Designing an antibody Fv against a bacterial endonuclease

The target is a bacterial endonuclease, or possibly one domain of it. The site spans strands, loops and helices, mixing hydrophobic patches with polar and basic side chains.

Target sequence: MNWQVYIILCSDNSLYTGISTDPERRMAQHLAGTGAKYFRGRTPLRLVYLESGHDRGSAGRREAQIKRLPLTAKRQLIAAAKFPAPQF

Starting design: VH: QVQLVQSGAEVKKPGASVKVSCKGSGYTSTDVFIHWVRQAPGQRLEWIGEIVVNPLFTRYNQKFKGRVTLTVDISASTAYMELSSLRSEDTAVYYCARHGIILEEEYIWGQGTLVTVSS VL: DVVMTQSPLSLPVTPGEPASISCRSSQSLLDSEGDTQLNWYLQKPGQSPQLLIYGVSDRASGVPDRFSGSGSGTDFTLKISRVEAEDVGVYYCMQMDGGSVTFGQGTKVEIK

Structure prediction before any mutation:
């Protein structure tokens, strides 16, 4: 099973952490209003972090670990990771 | 050195429009939020809206919805705020402010643009 | 809209003494991801605002350590451990949660 931990940058500059086998599809669900409640007033703008190589259990544990980080540490985590250039 | 340089002061009549420019220098990143904020004489700061370049996204304070349009020219590193149907209560200093999407500590303001609306 | 309320609105200070500014929000600024977006700005006379504190307690680059921010939920505080003459101006708190960005009324700090 190829689970990923992902972070989404939101319209209010907030960060949302989730797990999925298909983060791009999951983001589309969030944008369409069929995803997490967090997006009932926030627009998901783009994926800013992906961490692959997980099964469901390890992804869930990593998600919880990231959610406990202070916001500045989450931003440092994103900045330190290699991430594909934004697409236009 | 990162700077935001705004266009010069404007004097307008009621019912006119104004377009304020905000040119970034010393950076080429498209990973920014650009906010527009105004300050009427003796009043608190008031948020007008934001534009995000990547992806292109805008949202507005409902107070200004329908009268304000935010745009960017990426190749010129310039953001624009256009406010239409001007009223005397729109007299204020208008600021652009930018911060990086990932690194918030670089929150930079332009010098401000005085817009005076008088009959 | 989230209403931000500052107190005091006017704060005359003696250089070398501490100062404290309160900011209260009409609703909790803690989001369901465990984060809070509460900033403090200083607008010196004749200047544009400048960032002092972001994310409740993190000092912006170049901001002296006599400035500190704290708080959670609906109650936030900016402290200046020893006020200097260059610290005069209007201090604003700001939140950017969810639906809007709103500022407090401002606290005018001046030398008495």
């Amino acid at each position: 099973m190829n689970w990923q931990v992902y972070i989404i940058l939101c319209s209010d500059n907030s960060l949302y952490t989730g797990i999925s086998t298909d983060p791009e599809r999951r983001m589309a669900q969030h944008l369409a209003g069929t995803g997490a409640k967090y997006f009932r007033g926030r627009t998901p703008l783009r994926l800013v972090y992906l961490e692959s190589g997980h099964d469901r259990g390890s992804a869930g544990r990593r998600e919880a670990q990231i959610k406990r980080l202070p916001l500045t540490a989450k931003r440092q985590l994103i900045a330190a990771a290699k991430f594909p250039a934004p697409q236009f | 050195q990162v700077q935001l340089v705004q266009s010069g002061a404007e004097v307008k009549k009621p019912g006119a429009s104004v377009k304020v420019s905000c040119k970034g220098s010393g950076y080429t990143s498209t990973d920014v939020f650009i906010h527009w904020v105004r300050q009427a004489p003796g009043q608190r700061l008031e948020w007008i809206g934001e534009i995000v370049v990547n992806p292109l996204f805008t949202r507005y304070n409902q107070k200004f919805k329908g009268r304000v349009t935010l745009t960017v020219d990426i190749s010129a590193s310039t953001a624009y705020m256009e406010l239409s149907s001007l009223r005397s209560e729109d007299t204020a200093v208008y600021y652009c402010a930018r911060h990086g999407i990932i690194l918030e500590e670089e929150y930079i303001w332009g010098q401000g643009t005085l817009v005076t609306v008088s009959s | 809209d989230v209403v931000m309320t500052q107190s005091p609105l006017s704060l005359p200070v003696t250089p070398g003494e501490p100062a404290s500014i309160s900011c209260r929000s009409s609703q909790s600024l803690l989001d369901s991801e465990g984060d809070t977006q509460l900033n403090w700005y200083l607008q010196k006379p004749g200047q544009s605002p400048q960032l002092l504190i972001y994310g409740v307690s993190d000092r912006a680059s170049g901001v002296p350590d006599r400035f500190s921010g704290s708080g959670s939920g609906t109650d936030f505080t900016l402290k200046i451990s020893r006020v200097e003459a260059e610290d005069v101006g209007v201090y604003y708190c700001m939140q950017m949660d969810g639906g809007s960005v709103t500022f407090g009324q401002g606290t005018k700090v001046e030398i008495k």

Every structure and every effect on binding described here is computed, not measured. Numbering is sequential along each chain. Binder residues are marked VH or VL, and unmarked residues belong to the target.

At the start, VH covers Leu9, Leu45 and Phe88 and forms salt bridges with Arg46 and Arg75. VL meets Asp12, Tyr38, Arg42, Lys67 and Lys74. Each variant is made from the best design so far, called the working design, and compared with it.

1. Problem: Is VH I101A predicted to outperform the starting design in binding the target? Solution: Yes, it does better and becomes the working design. In CDR-H3, VH Ile101 packs against Leu9 and makes a backbone hydrogen bond to Arg75. Alanine gives up the packing but keeps the bond, suggesting that the backbone matters here and a bulky side chain fits less comfortably.

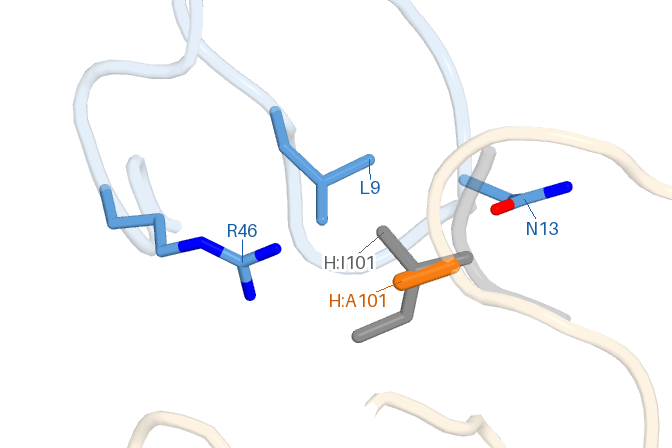
VH I101A is shown with the old side chain in gray, the new one in orange, and target Leu9, Asn13 and Arg46 in blue. The close-ups each come from a single predicted structure, whose polar contacts are dashed; some don't hold up in repeat predictions, and the text doesn't count them.

2. Problem: In the model, does VH H99Q tighten or loosen the complex? Solution: It loosens it greatly. VH His99 in CDR-H3 rests against Asn13, whereas the glutamine variant cannot be placed reliably on the target. The ring may provide packing or loop support that a flexible amide cannot.

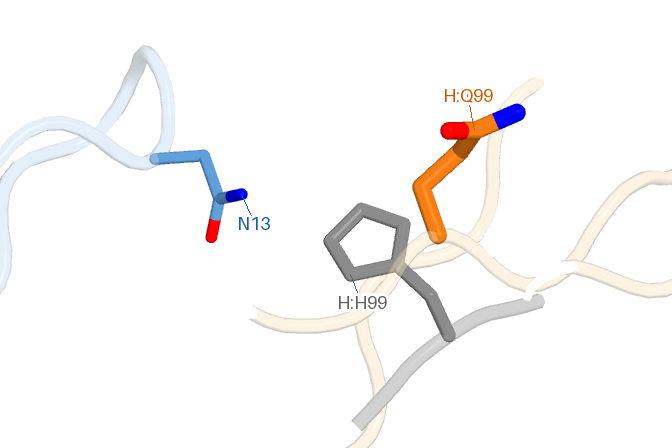
VH H99Q is overlaid on the earlier design's pose beside target Asn13.

3. Problem: Is VH E104G deleterious to predicted binding? Solution: Yes, severely. VH Glu104 in CDR-H3 hydrogen-bonds to Asn13 and lies against Arg75, forming a salt bridge. Glycine makes no lasting contact, so losing this polar anchor is a likely cause.

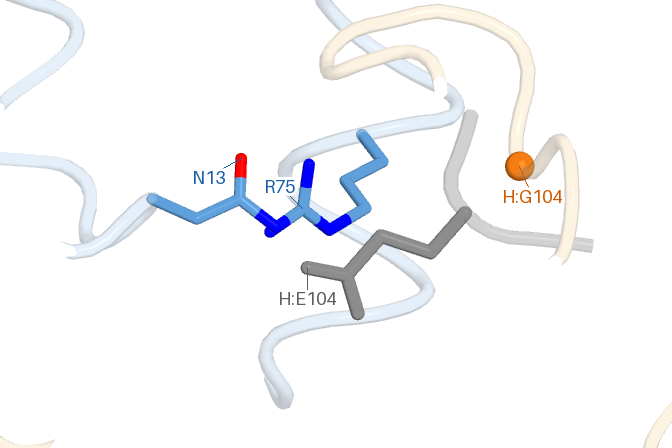
VH E104G is shown with target Asn13 and Arg75.

4. Problem: Is VH V53T + VL M96R a weaker or stronger partner for the target? Solution: Much weaker, by prediction. VH Val53 in CDR-H2 packs against Phe88, a contact the more polar threonine loses. In CDR-L3, VL Met96 only grazes Asp12 and Asn13, while arginine packs against Asp12. The binder shifts, gaining some contacts but pulling VH Phe33 away from Leu9 and Asn13. Neither edit can be blamed alone.

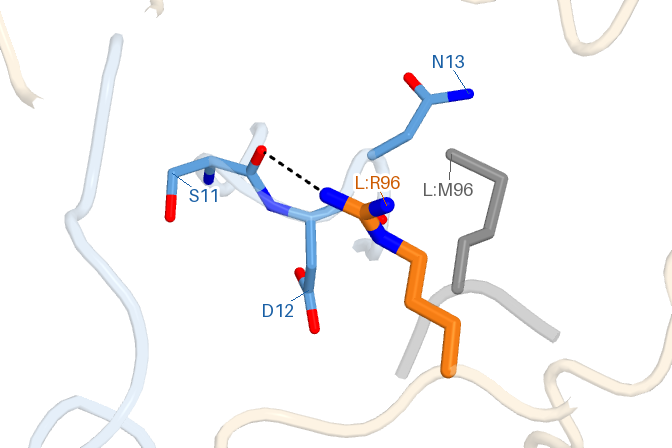
VL M96R is shown with target Ser11, Asp12 and Asn13.

5. Problem: Is VH R59I + VL D58F expected to bind better than the working design? Solution: No, it underperforms by a wide margin. VH Arg59 in CDR-H2 hydrogen-bonds to the Ser11 backbone and lies against Ser11 and Asp12. VL Asp58 in CDR-L2 hydrogen-bonds to Thr72. Neither hydrophobic side chain can form such bonds, which may explain why no dependable pose emerges.

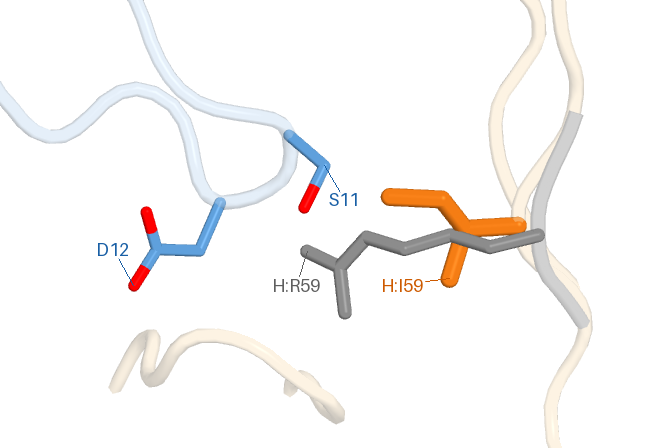
VH R59I is overlaid on the earlier design's pose beside target Ser11 and Asp12.

6. Problem: Does VH E104S tighten or loosen the modelled complex? Solution: It loosens it sharply. Serine holds none of glutamate's contacts with Asn13 and Arg75. The pose moves, and other losses include the salt bridge from VL Asp97 to Arg42. Since glycine also fares badly, this design seems to need glutamate's reach, its charge, or both.

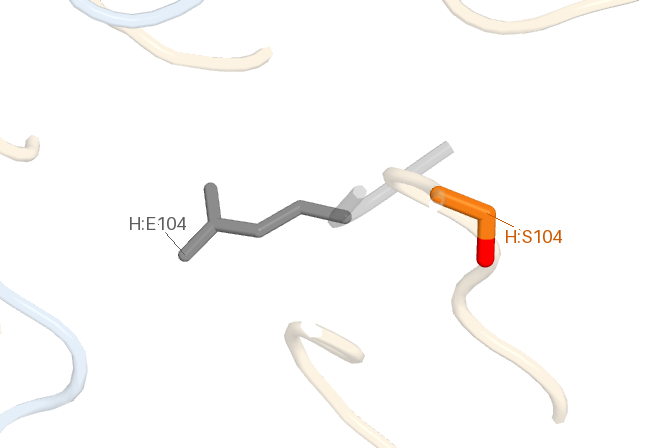
VH E104S is shown with the old binder overlaid on the new pose.

7. Problem: Is VH F57Y + VH H99Q deleterious to computed binding? Solution: Yes, strongly. VH Phe57 in CDR-H2 sits against Ser11, Thr43 and Leu45, and VH His99 against Asn13. With both replaced, the binder's placement is uncertain. VH H99Q is already damaging alone, so this pair says little about the tyrosine.

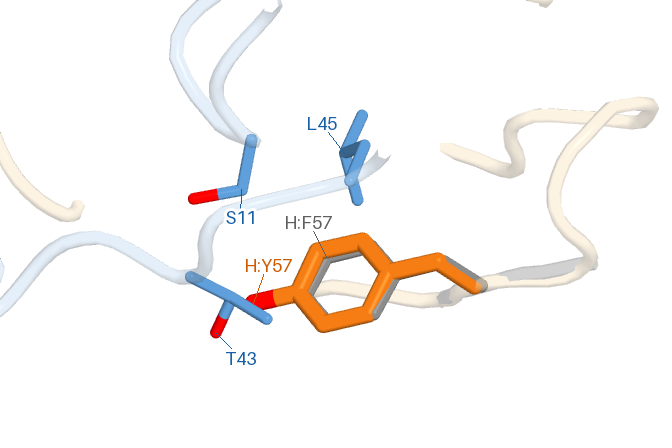
VH F57Y is overlaid on the earlier design's pose beside target Ser11, Thr43 and Leu45.

8. Problem: Does VH A101Y make a weaker or stronger partner? Solution: Far weaker, the model suggests. Tyrosine keeps the backbone bond to Arg75, adds packing against Leu9, Arg46 and Val48, and hydrogen-bonds to Arg46. However, VH Ile102 loses Val48, and VH Glu104 loses its packing and salt bridge with Arg75. The large ring appears to gain its contacts at its neighbours' expense.

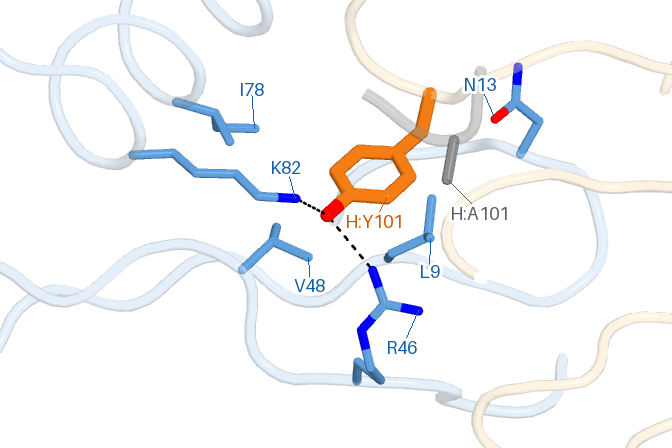
VH A101Y is shown with target Leu9, Asn13, Arg46, Val48, Ile78 and Lys82.

9. Problem: Does VH R59L + VL D31I outperform the working design in predicted binding? Solution: No, it falls far short. Leucine loses the arginine's hold on Ser11 and Asp12. In CDR-L1, isoleucine still packs against Tyr38 but lacks the hydrogen bond that VL Asp31 makes to it. The salt bridge from VH Glu104 to Arg75 also disappears, so several polar losses may contribute.

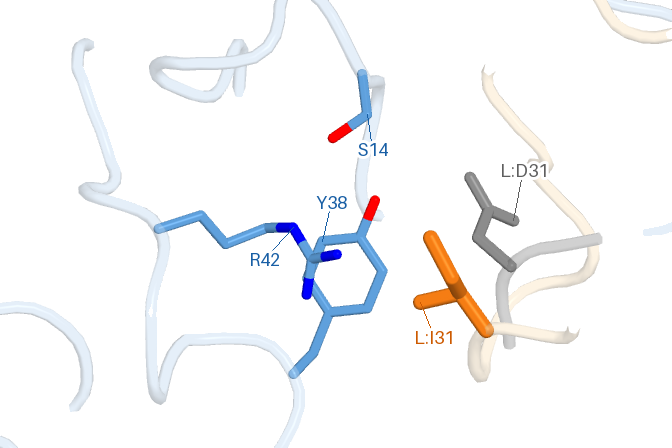
VL D31I is shown with target Ser14, Tyr38 and Arg42.

10. Problem: In the model, does VH F57Y alone tighten or loosen the complex? Solution: It loosens it greatly. Phenylalanine's packing against Ser11, Thr43 and Leu45 gives way to an unreliable pose. Tyrosine adds only a hydroxyl, so the patch may lack room or a bonding partner for that group.

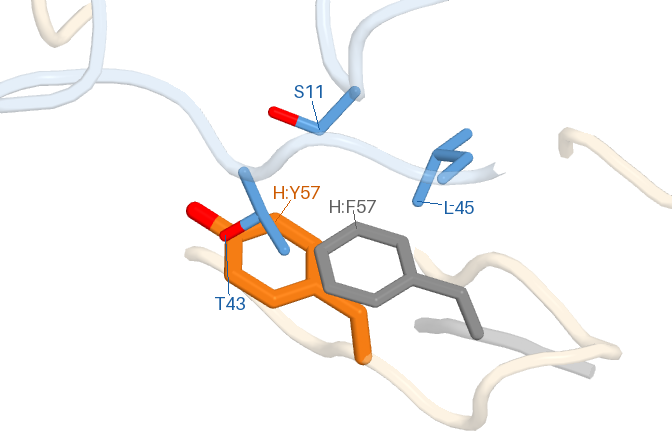
VH F57Y is shown with target Ser11, Thr43 and Leu45.

11. Problem: Is VL G98N expected to be deleterious to binding? Solution: Yes, highly. VL Gly98 in CDR-L3 makes a backbone hydrogen bond to Asp12, and the asparagine variant has no trustworthy placement. Asparagine could in principle make the same bond, so the contacts leave this result unexplained.

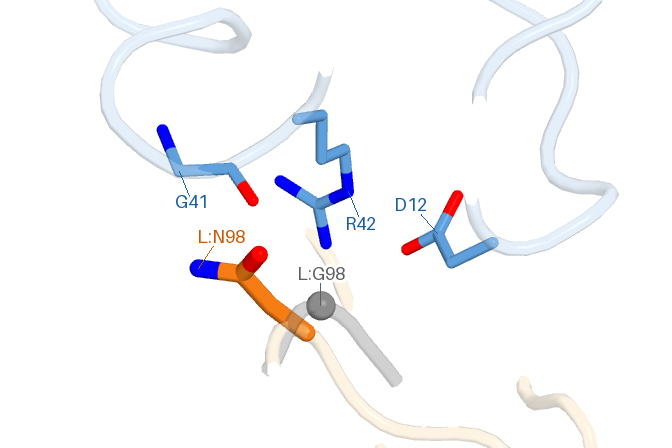
VL G98N is shown with target Asp12, Gly41 and Arg42.

12. Problem: Is VL D31H a weaker or stronger partner? Solution: Weaker, by prediction. Histidine keeps aspartate's packing against Tyr38 but loses the hydrogen bond, as isoleucine does. A new bond from VL Tyr54 to Thr72 apparently fails to compensate.

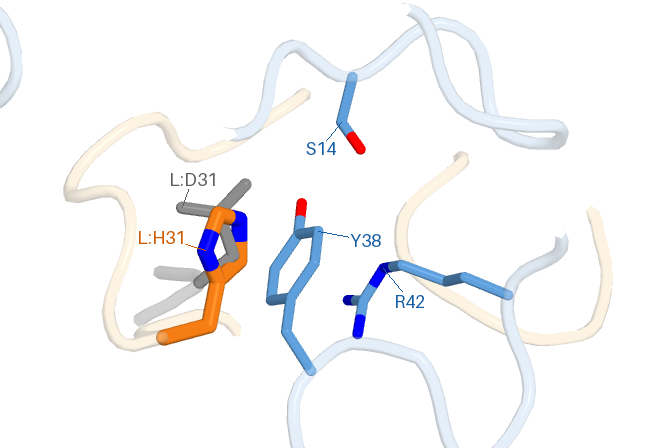
VL D31H is shown with target Ser14, Tyr38 and Arg42.

13. Problem: Does VH S29F + VH H99G outperform the working design in computed binding? Solution: No, it underperforms badly. VH Ser29 in CDR-H1 has no regular target contact, while glycine removes the VH His99 ring that meets Asn13. The variant cannot be positioned with confidence. This echoes VH H99Q, although the phenylalanine may also contribute.

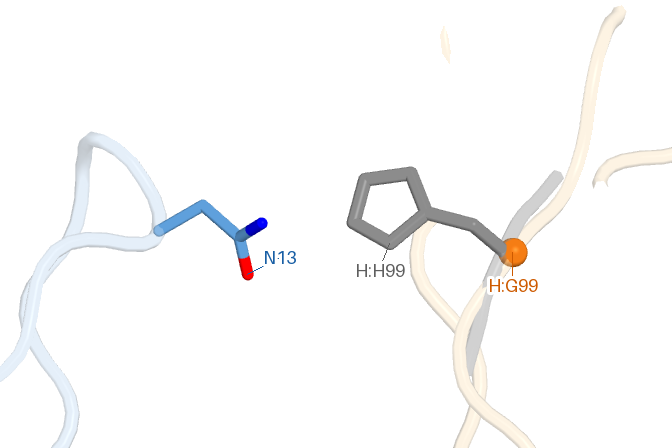
VH H99G is overlaid on the earlier design's pose beside target Asn13.

14. Problem: Does VL D31N + VL G98H tighten or loosen the modelled complex? Solution: It tightens it, and both edits join the working design. VL Asn31 preserves the hydrogen bond to Tyr38, suggesting that the bond matters more than aspartate's charge. VL His98 keeps the backbone bond to Asp12, adds packing against Asp12, Gly41 and Arg42, and hydrogen-bonds to Arg42. Glycine is therefore not essential here, though the gain cannot be assigned to either edit alone.

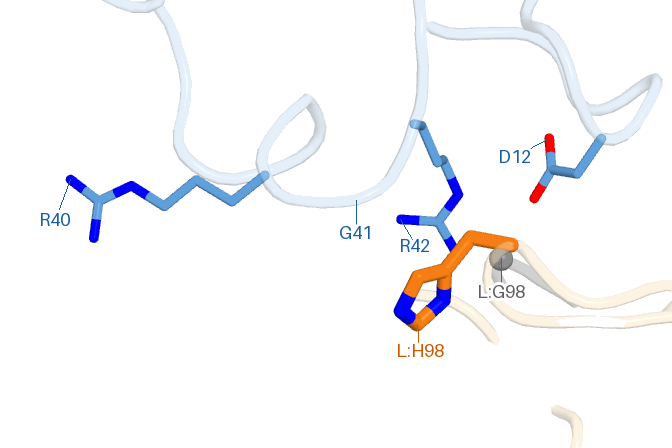
VL G98H is shown with target Asp12, Arg40, Gly41 and Arg42.

15. Problem: Is VH F33Q + VH N54K deleterious to predicted binding? Solution: Yes, severely. VH Phe33 in CDR-H1 covers Leu9, Asn13 and Leu45, whereas glutamine offers a hydrogen bond to the Ser11 backbone. VH Asn54 in CDR-H2 makes a backbone bond to Arg46 and packs against Arg46 and Pro86, whereas lysine merely brushes Leu45. VH Val53 also loses Phe88, and VH Phe57 loses Leu45. New polar contacts seem a poor exchange for this hydrophobic cover.

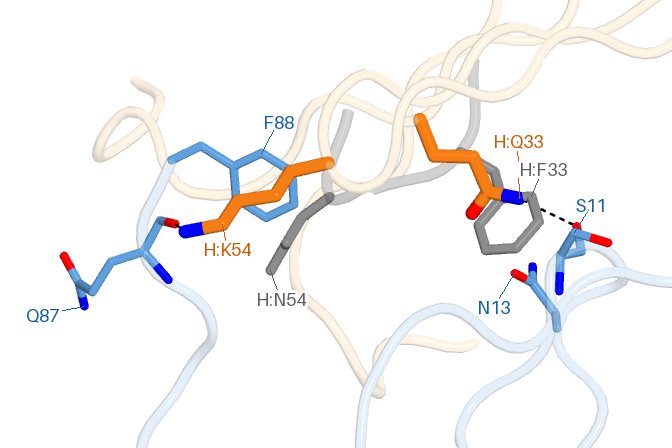
VH F33Q + VH N54K is shown with target Ser11, Asn13, Gln87 and Phe88, with the old binder overlaid on the new pose.

16. Problem: Is VH E50T + VL M96R a weaker or stronger partner? Solution: Stronger, the model suggests, and both edits are kept. VH Glu50 in CDR-H2 hardly reaches Ser11, and threonine makes no stable contact. VL Met96 packs against Asp12, whereas arginine hydrogen-bonds to the Asp12 backbone and to Asn13, also packing against the latter, despite the like charge of nearby Arg75. VH Ala101 switches its backbone bond from Arg75 to Asn13, VH His99 leaves Asn13, and VL Gln37 gains a bond to Arg75. VL M96R also appears in the much poorer variant 4, so the outcome seems to depend on the edits around it.

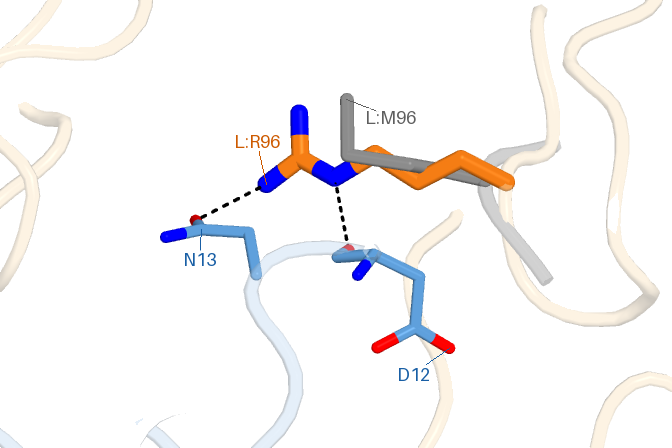
VL M96R is shown with target Asp12 and Asn13.

The best design overall is variant 16, which carries VH E50T + VH I101A + VL D31N + VL M96R + VL G98H. Its predicted binding is far better than the starting design's, and its interface is modelled with confidence.

Final design: VH: QVQLVQSGAEVKKPGASVKVSCKGSGYTSTDVFIHWVRQAPGQRLEWIGTIVVNPLFTRYNQKFKGRVTLTVDISASTAYMELSSLRSEDTAVYYCARHGAILEEEYIWGQGTLVTVSS VL: DVVMTQSPLSLPVTPGEPASISCRSSQSLLNSEGDTQLNWYLQKPGQSPQLLIYGVSDRASGVPDRFSGSGSGTDFTLKISRVEAEDVGVYYCMQRDHGSVTFGQGTKVEIK

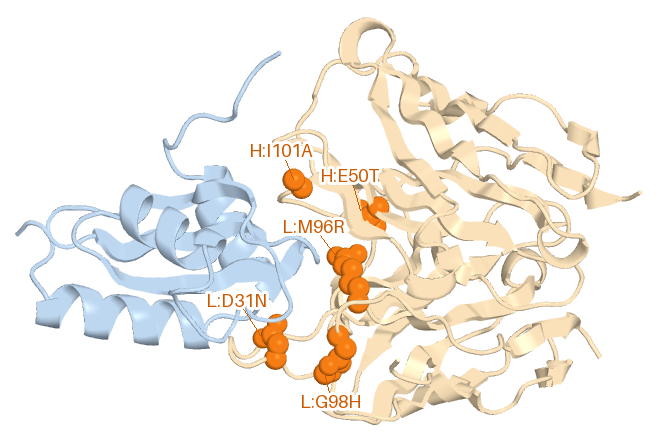
The final complex is shown with the target in pale blue, the binder in pale orange, and side chains that differ from the start as orange spheres.

What does this target want from a binder? The predictions favor hydrophobic cover: VH Phe33 and VH Phe57 around Leu45, VH Val53 against Phe88, and VH Ile102 against Val48 and Ile78, with a small residue at VH 101.

They also favor well-placed polar groups: VH Arg59 at the Ser11 backbone, a hydrogen-bond partner for Tyr38 at VL 31, and VL Arg96, paired with VH Thr50, at Asp12 and Asn13. Salt bridges persist from VH Asp31 to Arg46, VL Glu33 to Lys67 and VL Asp35 to Lys74, though no edit tests them. VH His99 and VH Glu104 resist replacement in an earlier working design, and VL His98 arrives in a favorable pair. Keeping these three is prudent, although none is among the final design's main contacts.

The predictions disfavor bulk at VH 101, tyrosine at VH 57, asparagine as a lone edit at VL 98, and edit pairs that swap hydrogen-bonding side chains for hydrophobic ones or strip the cover from Leu45.